Engineer: The target is a DUF4168 domain-containing protein from Pseudomonadota: MKKQLTTALIAASLGLSSAAFAQQAGSTPGQPAPAAPTAPAEPAANFNNADLEKFAKVQGPLQEIRNEYSQKVQSTQEPEQAAQLQQEATGKMMEVVQESGLEVQTYNQIAVALQSDPELQAKVKSMMN

The starting antibody Fv is: VH: QVQLQESGPGLVKPSQTLSLTCSFSGFSLSFRFIAVGWIRQPSGKGLEWLAYIFYNGIKAYNPSLKSRLTISKDTSKNQVSLKITSVTAADTAVYFCARAIFLALDYWGQGTLVTVSS VL: DIQMTQSTSSLSASVGDRVTITCRASQRIRKQVAWYQQKPGKAVKLLIYYASRLFSGVPSRFSGSGSGTDYTLTISSLQQEDFATYFCQQSYKYPHTFGQGTKLEIK

Predicted structure:
């Protein structure tokens, strides 16, 4: 079963779509065909390197949260439990992003820009090492 | 540039179904970490969260109303809808839709008044 | 449900005053608190998220603090445009509940 990934946080973090997330989340209602990623964009005019470094630094911890919660969501068939687990994951992810000093809107702008900017993808990947 | 606008019937009779639509622009509900939520405020009273629908289709409902609430989205039209069945005078309120990012409601609509009256 | 209590429902103050509004949660909420400003005829505005993070475009005279169950919104020098109703909201557990609101009035 193609997991549309229960937490899109994961997909955003590397420019990976939710398809890259893999297998979990059978119980997640994320089945709807994602309309195209028509992000009309908040124009990502200029990201300074400090913000990109913070973004890159948080991807490991965010992936750990994603892995933990995708397993939990896959093990539940009840929509209310899935919603609660997503909320818990989102709260933990907010903690990680906030502690890095990165503003939540800036995080989102970088994540959106990564969907369609190969040069930015490469730059951010280089910072994750 | 993010904007949300509610539309609704204005007046609804008791026992009927209240239907609300949130039309938005400047973002897509397919973006990660994005949700659209509904919040209401009875006259002179506080705010009550009703429901979220998330980019990945997960829905959350206020348990106190969950049997009467249905939230849905139409991503291609940038719309989110809320239905409340079996309305009573207690459902008279201003209804807001708002965007959530990391569960913070960063942009709100202006609200639409719905009155439940015979 | 987590109750959010704003012990003061109405507060009178003058332009230039330092104003503090408090919000107490019925259990620990791990700083998952936001503060909102509501004015008649205008859209509700987010001021503070994650207890202390200033939302983009919000004047720096607004600040938030707190942990555990006790959270505070502070306006360091009140301006004419700050007369409004202020709500806290927790997002730690569903339902995401709001405080009752504190109406800030000009004295």
């Amino acid at each position: 079963m193609k997991k549309q990934l229960t937490t899109a946080l994961i997909a955003a973090s590397l420019g990976l779509s939710s398809a890259a997330f893999a297998q979990q989340a059978g119980s997640t209602p994320g089945q709807p065909a994602p309309a195209a990623p028509t992000a009309p964009a908040e124009p990502a005019a200029n990201f300074n390197n400090a913000d990109l470094e913070k973004f890159a630094k948080v991807q490991g911890p965010l992936q750990e949260i994603r892995n933990e919660y995708s397993q939990k969501v896959q093990s539940t068939q009840e929509p209310e439990q899935a919603a609660q687990l997503q909320q818990e994951a989102t709260g933990k992810m907010m903690e990680v992003v906030q502690e890095s000093g990165l503003e939540v809107q800036t995080y989102n702008q970088i994540a959106v820009a990564l969907q369609s900017d190969p040069e930015l993808q490469a730059k951010v990947k280089s910072m994750m090492n | 540039q993010v904007q949300l606008q509610e539309s609704g019937p204005g007046l609804v009779k008791p026992s009927q179904t209240l239907s609300l639509t949130c039309s938005f622009s400047g973002f897509s509900l397919s973006f990660r970490f994005i949700a659209v939520g509904w919040i209401r405020q009875p006259s002179g009273k506080g705010l009550e969260w009703l429901a979220y629908i998330f980019y990945n289709g997960i829905k959350a409902y206020n348990p106190s109303l969950k049997s009467r609430l249905t939230i849905s989205k139409d991503t291609s039209k940038n719309q989110v809808s809320l239905k409340i069945t079996s309305v009573t005078a207690a459902d008279t309120a201003v209804y807001f839709c708002a965007r959530a990012i990391f569960l913070a409601l960063d942009y709100w609509g202006q609200g639409t008044l719905v009155t439940v009256s015979s | 449900d987590i109750q959010m209590t704003q012990s003061t429902s109405s507060l009178s103050a003058s332009v230039g005053d330092r104003v503090t509004i408090t919000c107490r949660a019925s259990q620990r909420i791990r700083k998952q608190v936001a503060w909102y400003q509501q004015k008649p005829g205008k859209a509700v505005k987010l001021l503070i998220y994650y207890a202390s993070r200033l939302f983009s475009g919000v004047p720096s005279r607004f600040s938030g603090s707190g942990s555990g169950t006790d959270y505070t919104l502070t306006i360091s020098s009140l301006q004419q445009e700050d007369f409004a109703t202020y709500f806290c909201q927790q997002s730690y557990k569903y339902p995401h509940t709001f405080g009752q609101g504190t109406k800030l009035e000009i004295k």

Analyst: Every structure and every effect on binding here is computed, not measured, and reflects how a structure prediction model judges the interface.

Engineer: With each chain numbered sequentially, H: and L: marking the heavy and light chains, and target residues unprefixed, how does H:I58T with L:K93V fare?

Analyst: It ranks worse than the start. The smaller threonine in CDR-H2 gives up isoleucine's contact with A83 and Q86, while the CDR-L3 valine meets Q84. The pose shifts, and H:F54 and H:N56 also lose Q86. That may explain the drop, but either mutation could be responsible.

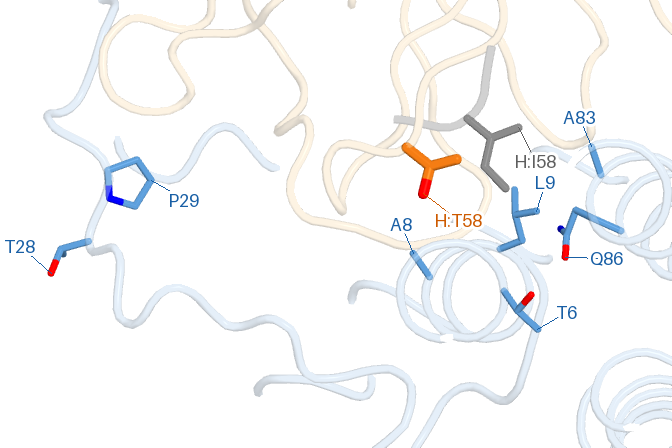
H:I58T near target A83 and Q86, with the old side chain gray, the new one orange and target residues blue. Throughout, dashed lines are the polar contacts of just the one model drawn; some don't hold up in repeat predictions, and the text doesn't count them.

Engineer: What about pairing H:I58T with H:G26D?

Analyst: Predicted affinity is about unchanged, so the start stays. Neither residue at H:26 engages the target. H:F54 and H:N56 again lose Q86 in a shifted pose, but this time threonine's hydroxyl side chain hydrogen-bonds to it, which may compensate.

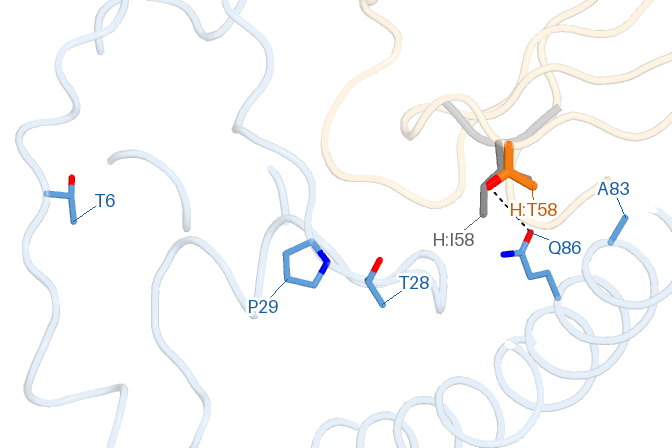
H:I58T with target A83 and Q86.

Engineer: And H:S30T alone, in CDR-H1?

Analyst: This candidate ranks level with the start and is set aside. Serine only grazes P37 and threonine finds no lasting partner, so little seems to depend on this swap.

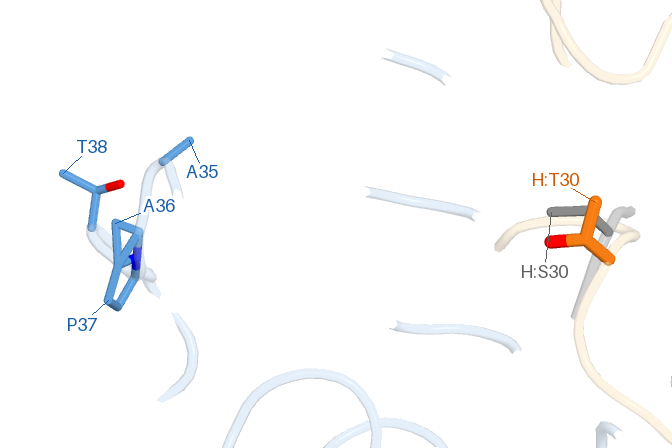
H:S30T beside target A35 through T38.

Engineer: How do H:A60F and L:K93L do together?

Analyst: They are predicted to destabilize the complex. Both positions only skim the target before and after, yet the pose moves and CDR-H2 loses contacts with A83 and Q86. Both candidates replacing L:K93 rank worse, which hints that lysine is preferable, though neither isolates it.

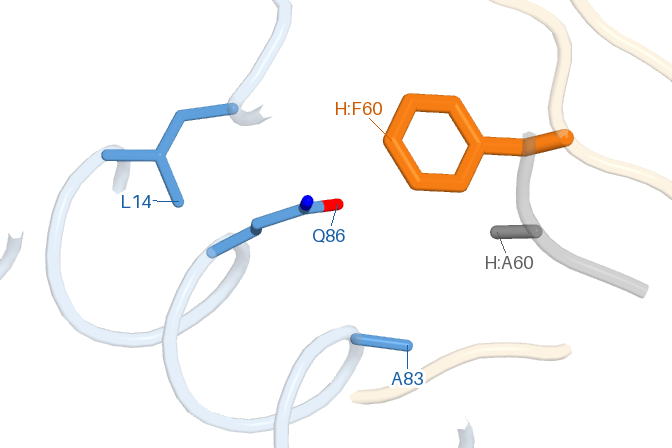
H:A60F with target L14, A83 and Q86.

Engineer: What happens with H:F33L and H:A104T?

Analyst: The pair ranks better and becomes the best design so far. In CDR-H1, phenylalanine lies against target Y107, whereas leucine meets target L14. In CDR-H3, threonine just reaches M94, where alanine has no steady contact. These modest changes don't clearly explain the gain.

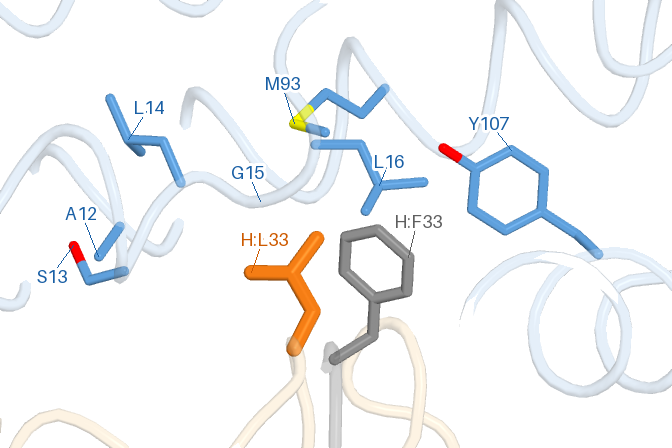
H:F33L among target L14, M93 and Y107.

Engineer: On that design, what do H:F102Q and L:F55Y do?

Analyst: The candidate ranks far worse. Beforehand, H:F102 in CDR-H3 sits among T90, M93, M94, V97, V104 and Y107, and L:F55 touches Q105. Afterward, the antibody cannot be placed reliably, so the new contacts are unknown. A polar amide should suit that largely hydrophobic patch poorly, making H:F102Q the likelier cause, though it isn't isolated.

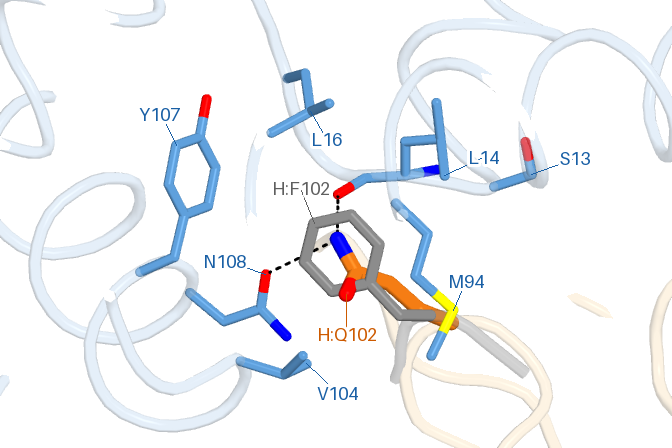
H:F102Q with target M94, V104 and Y107.

Engineer: How about H:F31K with L:Y94R?

Analyst: Predicted affinity is lower. Lysine keeps phenylalanine's contact with Q115 and adds a hydrogen bond. Arginine forms a salt bridge with E80, but tyrosine's contact with A83 and Q87 disappears and the pose shifts. The new polar interactions apparently don't repay what is lost.

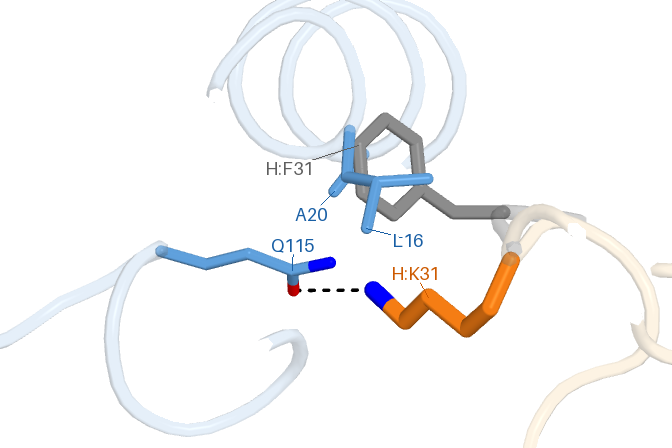
H:F31K near target Q115, with the old binder laid onto the new pose.

Engineer: What does H:I101L do in CDR-H3?

Analyst: It is predicted to stabilize the complex and is carried forward. Leucine retains isoleucine's contacts with V104 and N108 and also reaches Q105. As the pose adjusts, a backbone hydrogen bond to Q87 passes from L:S91 to L:Y94. The two side chains are isomers, so the benefit probably comes from shape.

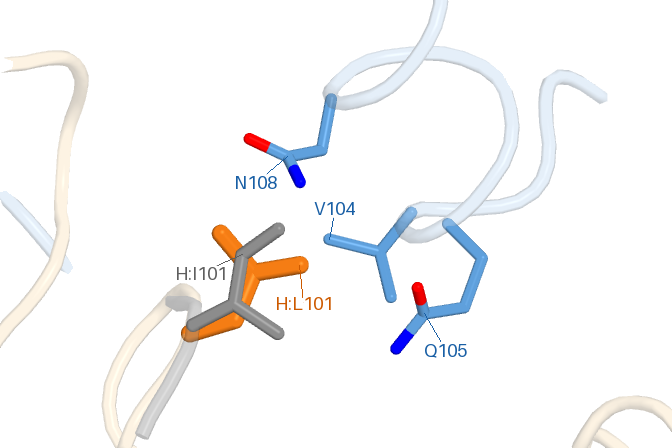
H:I101L against target V104, Q105 and N108.

Engineer: And the opposite swap in CDR-H1, H:L33I?

Analyst: The ranking hardly moves, so leucine stays. In the current pose leucine touches M93. Isoleucine meets target Y107 instead, while H:F102 loses V97. This looks like an even trade around the same hydrophobic patch.

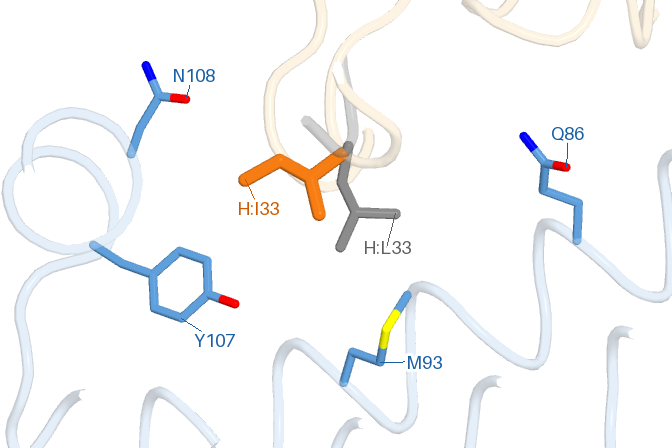
H:L33I with target M93 and Y107.

Engineer: How does the light chain respond to L:R30K and L:Y50R?

Analyst: That candidate ranks worse than the best design so far. In CDR-L1, lysine keeps the positive charge but not arginine's salt bridge to E95. In CDR-L2, tyrosine covers M94, E95 and Q98, while its replacement holds only Q98, albeit with a hydrogen bond. Arginine's reach at L:30 and the broad ring at L:50 may both matter.

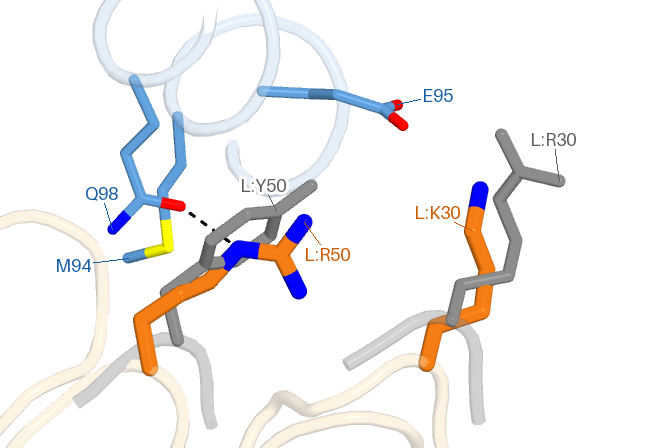
L:Y50R and L:R30K near target M94, E95 and Q98.

Engineer: What about H:L101Q with L:Y49V?

Analyst: Together they lower predicted affinity. Glutamine hydrogen-bonds to N108 but gives up leucine's fit against V104 and Q105. The framework tyrosine L:Y49 rests on V104 and hydrogen-bonds to its backbone, whereas valine merely brushes M94 and Q98. Both mutations withdraw from V104, a plausible source of the loss.

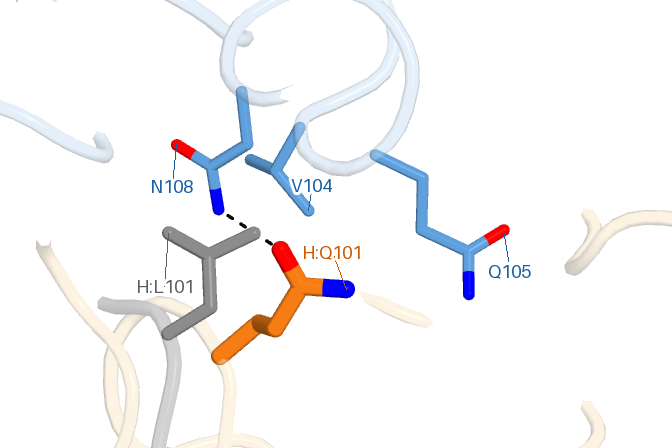
H:L101Q beside target V104, Q105 and N108.

Engineer: How do H:F31Q and H:R32E compare?

Analyst: Predicted affinity is higher, making this the best design so far. Arginine at H:32 has no steady partner, while glutamate forms a salt bridge with target R66. Position H:31 trades Q115 for V112, and contact with T90 passes from H:F102 to H:L33. Charge complementarity is an appealing explanation, though glutamine may contribute.

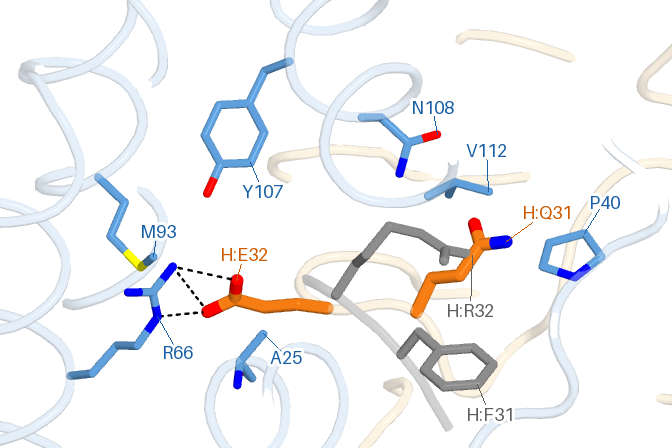
H:R32E and H:F31Q with target R66 and V112.

Engineer: Does H:G57S change anything in CDR-H2?

Analyst: It ranks about the same and isn't kept. The pose shifts, but neither glycine nor serine makes a lasting contact with the target.

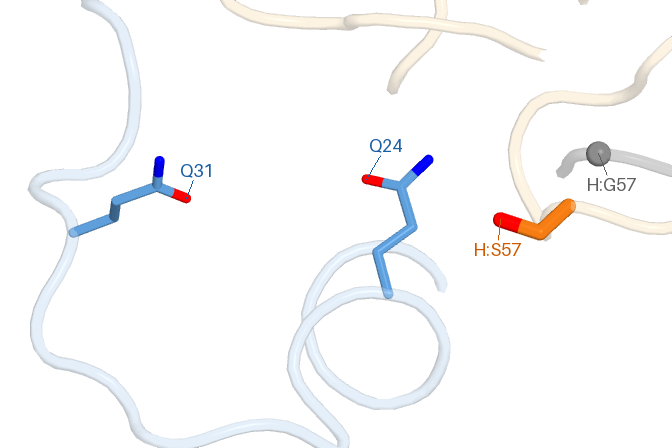
H:G57S with target Q24 and Q31.

Engineer: And H:L33H together with H:Y55Q?

Analyst: Predicted affinity holds steady, and neither is carried forward. Histidine keeps leucine's contact with M93 but loses T90, which H:F102 picks up, perhaps offsetting the change. H:Y55 only grazes Q86, so little is given up when glutamine loses touch.

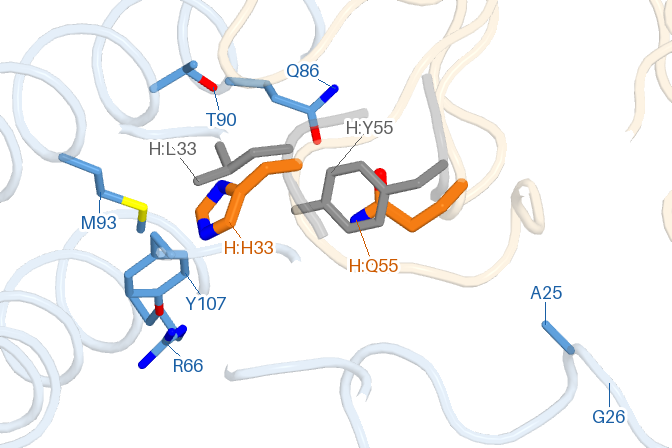
H:L33H and H:Y55Q near target Q86, T90 and M93.

Engineer: What does H:E32L do?

Analyst: It is predicted to destabilize the complex. Leucine touches G15 but cannot form the salt bridge with R66, and H:L33 loses T90. Because this mutation comes alone, it supports the inference that glutamate's charge is useful here.

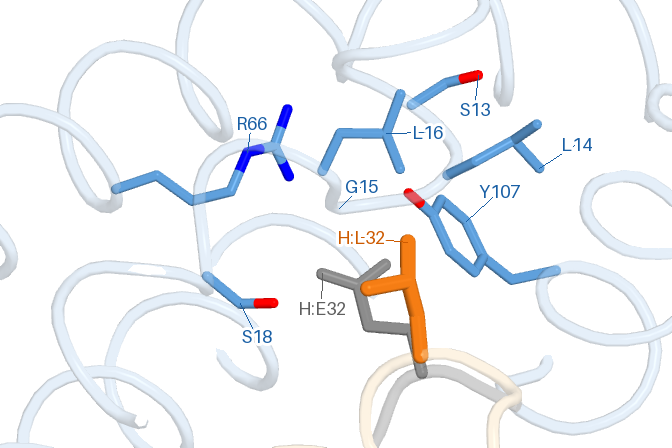
H:E32L with target G15 and R66.

Engineer: How does L:Y94L fare in CDR-L3?

Analyst: It ranks about level, so tyrosine stays. Leucine preserves contact with A83 and Q87, and the backbone hydrogen bond to Q87 returns to L:S91. Covering this surface apparently doesn't require an aromatic ring.

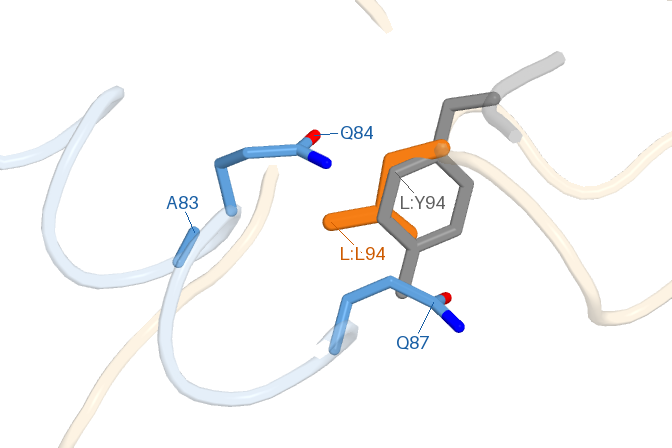
L:Y94L beside target A83, Q84 and Q87.

Engineer: Which design is best overall?

Analyst: The one carrying H:F31Q, H:R32E, H:F33L, H:I101L and H:A104T, with the light chain unchanged. It ranks far better than the start, and its interface is predicted with confidence: VH: QVQLQESGPGLVKPSQTLSLTCSFSGFSLSQELIAVGWIRQPSGKGLEWLAYIFYNGIKAYNPSLKSRLTISKDTSKNQVSLKITSVTAADTAVYFCARALFLTLDYWGQGTLVTVSS VL: DIQMTQSTSSLSASVGDRVTITCRASQRIRKQVAWYQQKPGKAVKLLIYYASRLFSGVPSRFSGSGSGTDYTLTISSLQQEDFATYFCQQSYKYPHTFGQGTKLEIK

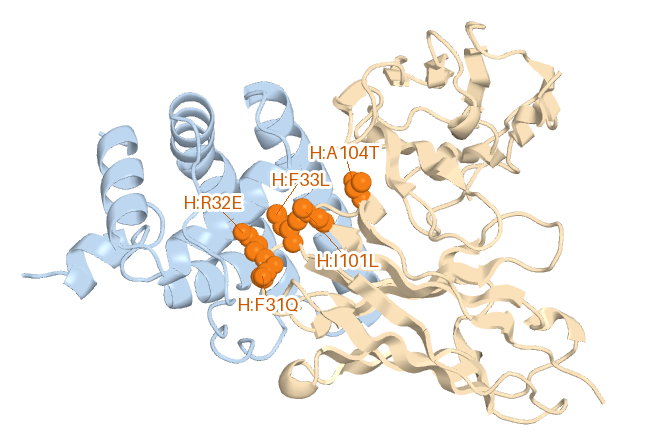
The whole final complex, with the target pale blue, the binder pale orange and side chains that differ from the start as orange spheres.

Engineer: So what does this target want from a binder?

Analyst: The predictions favor a hydrophobic CDR-H3 against the target's helices: aromatic H:F102 among M93, M94, V97, V104 and Y107, leucine at H:101 against V104 and N108, and H:L103 over Q87 and T90.

Around that core, they favor complementary charges, with H:E32 facing R66 and L:R30 facing E95. The tyrosines L:Y49 and L:Y50 cover V104 and the M94 to Q98 stretch. H:F54, H:N56 and H:I58 hold Q86, while CDR-L3 hydrogen-bonds to Q87. There is latitude at H:33, where isoleucine or histidine is tolerated, and at L:94, where leucine serves.

The predictions argue against making H:101 or H:102 polar, removing the charge at H:32, or replacing the light-chain tyrosines with residues that cover less of their sites. Hydrophobic replacements for L:K93 are also suspect. Apart from H:32, those cautions rest on paired mutations, so each position's share remains uncertain.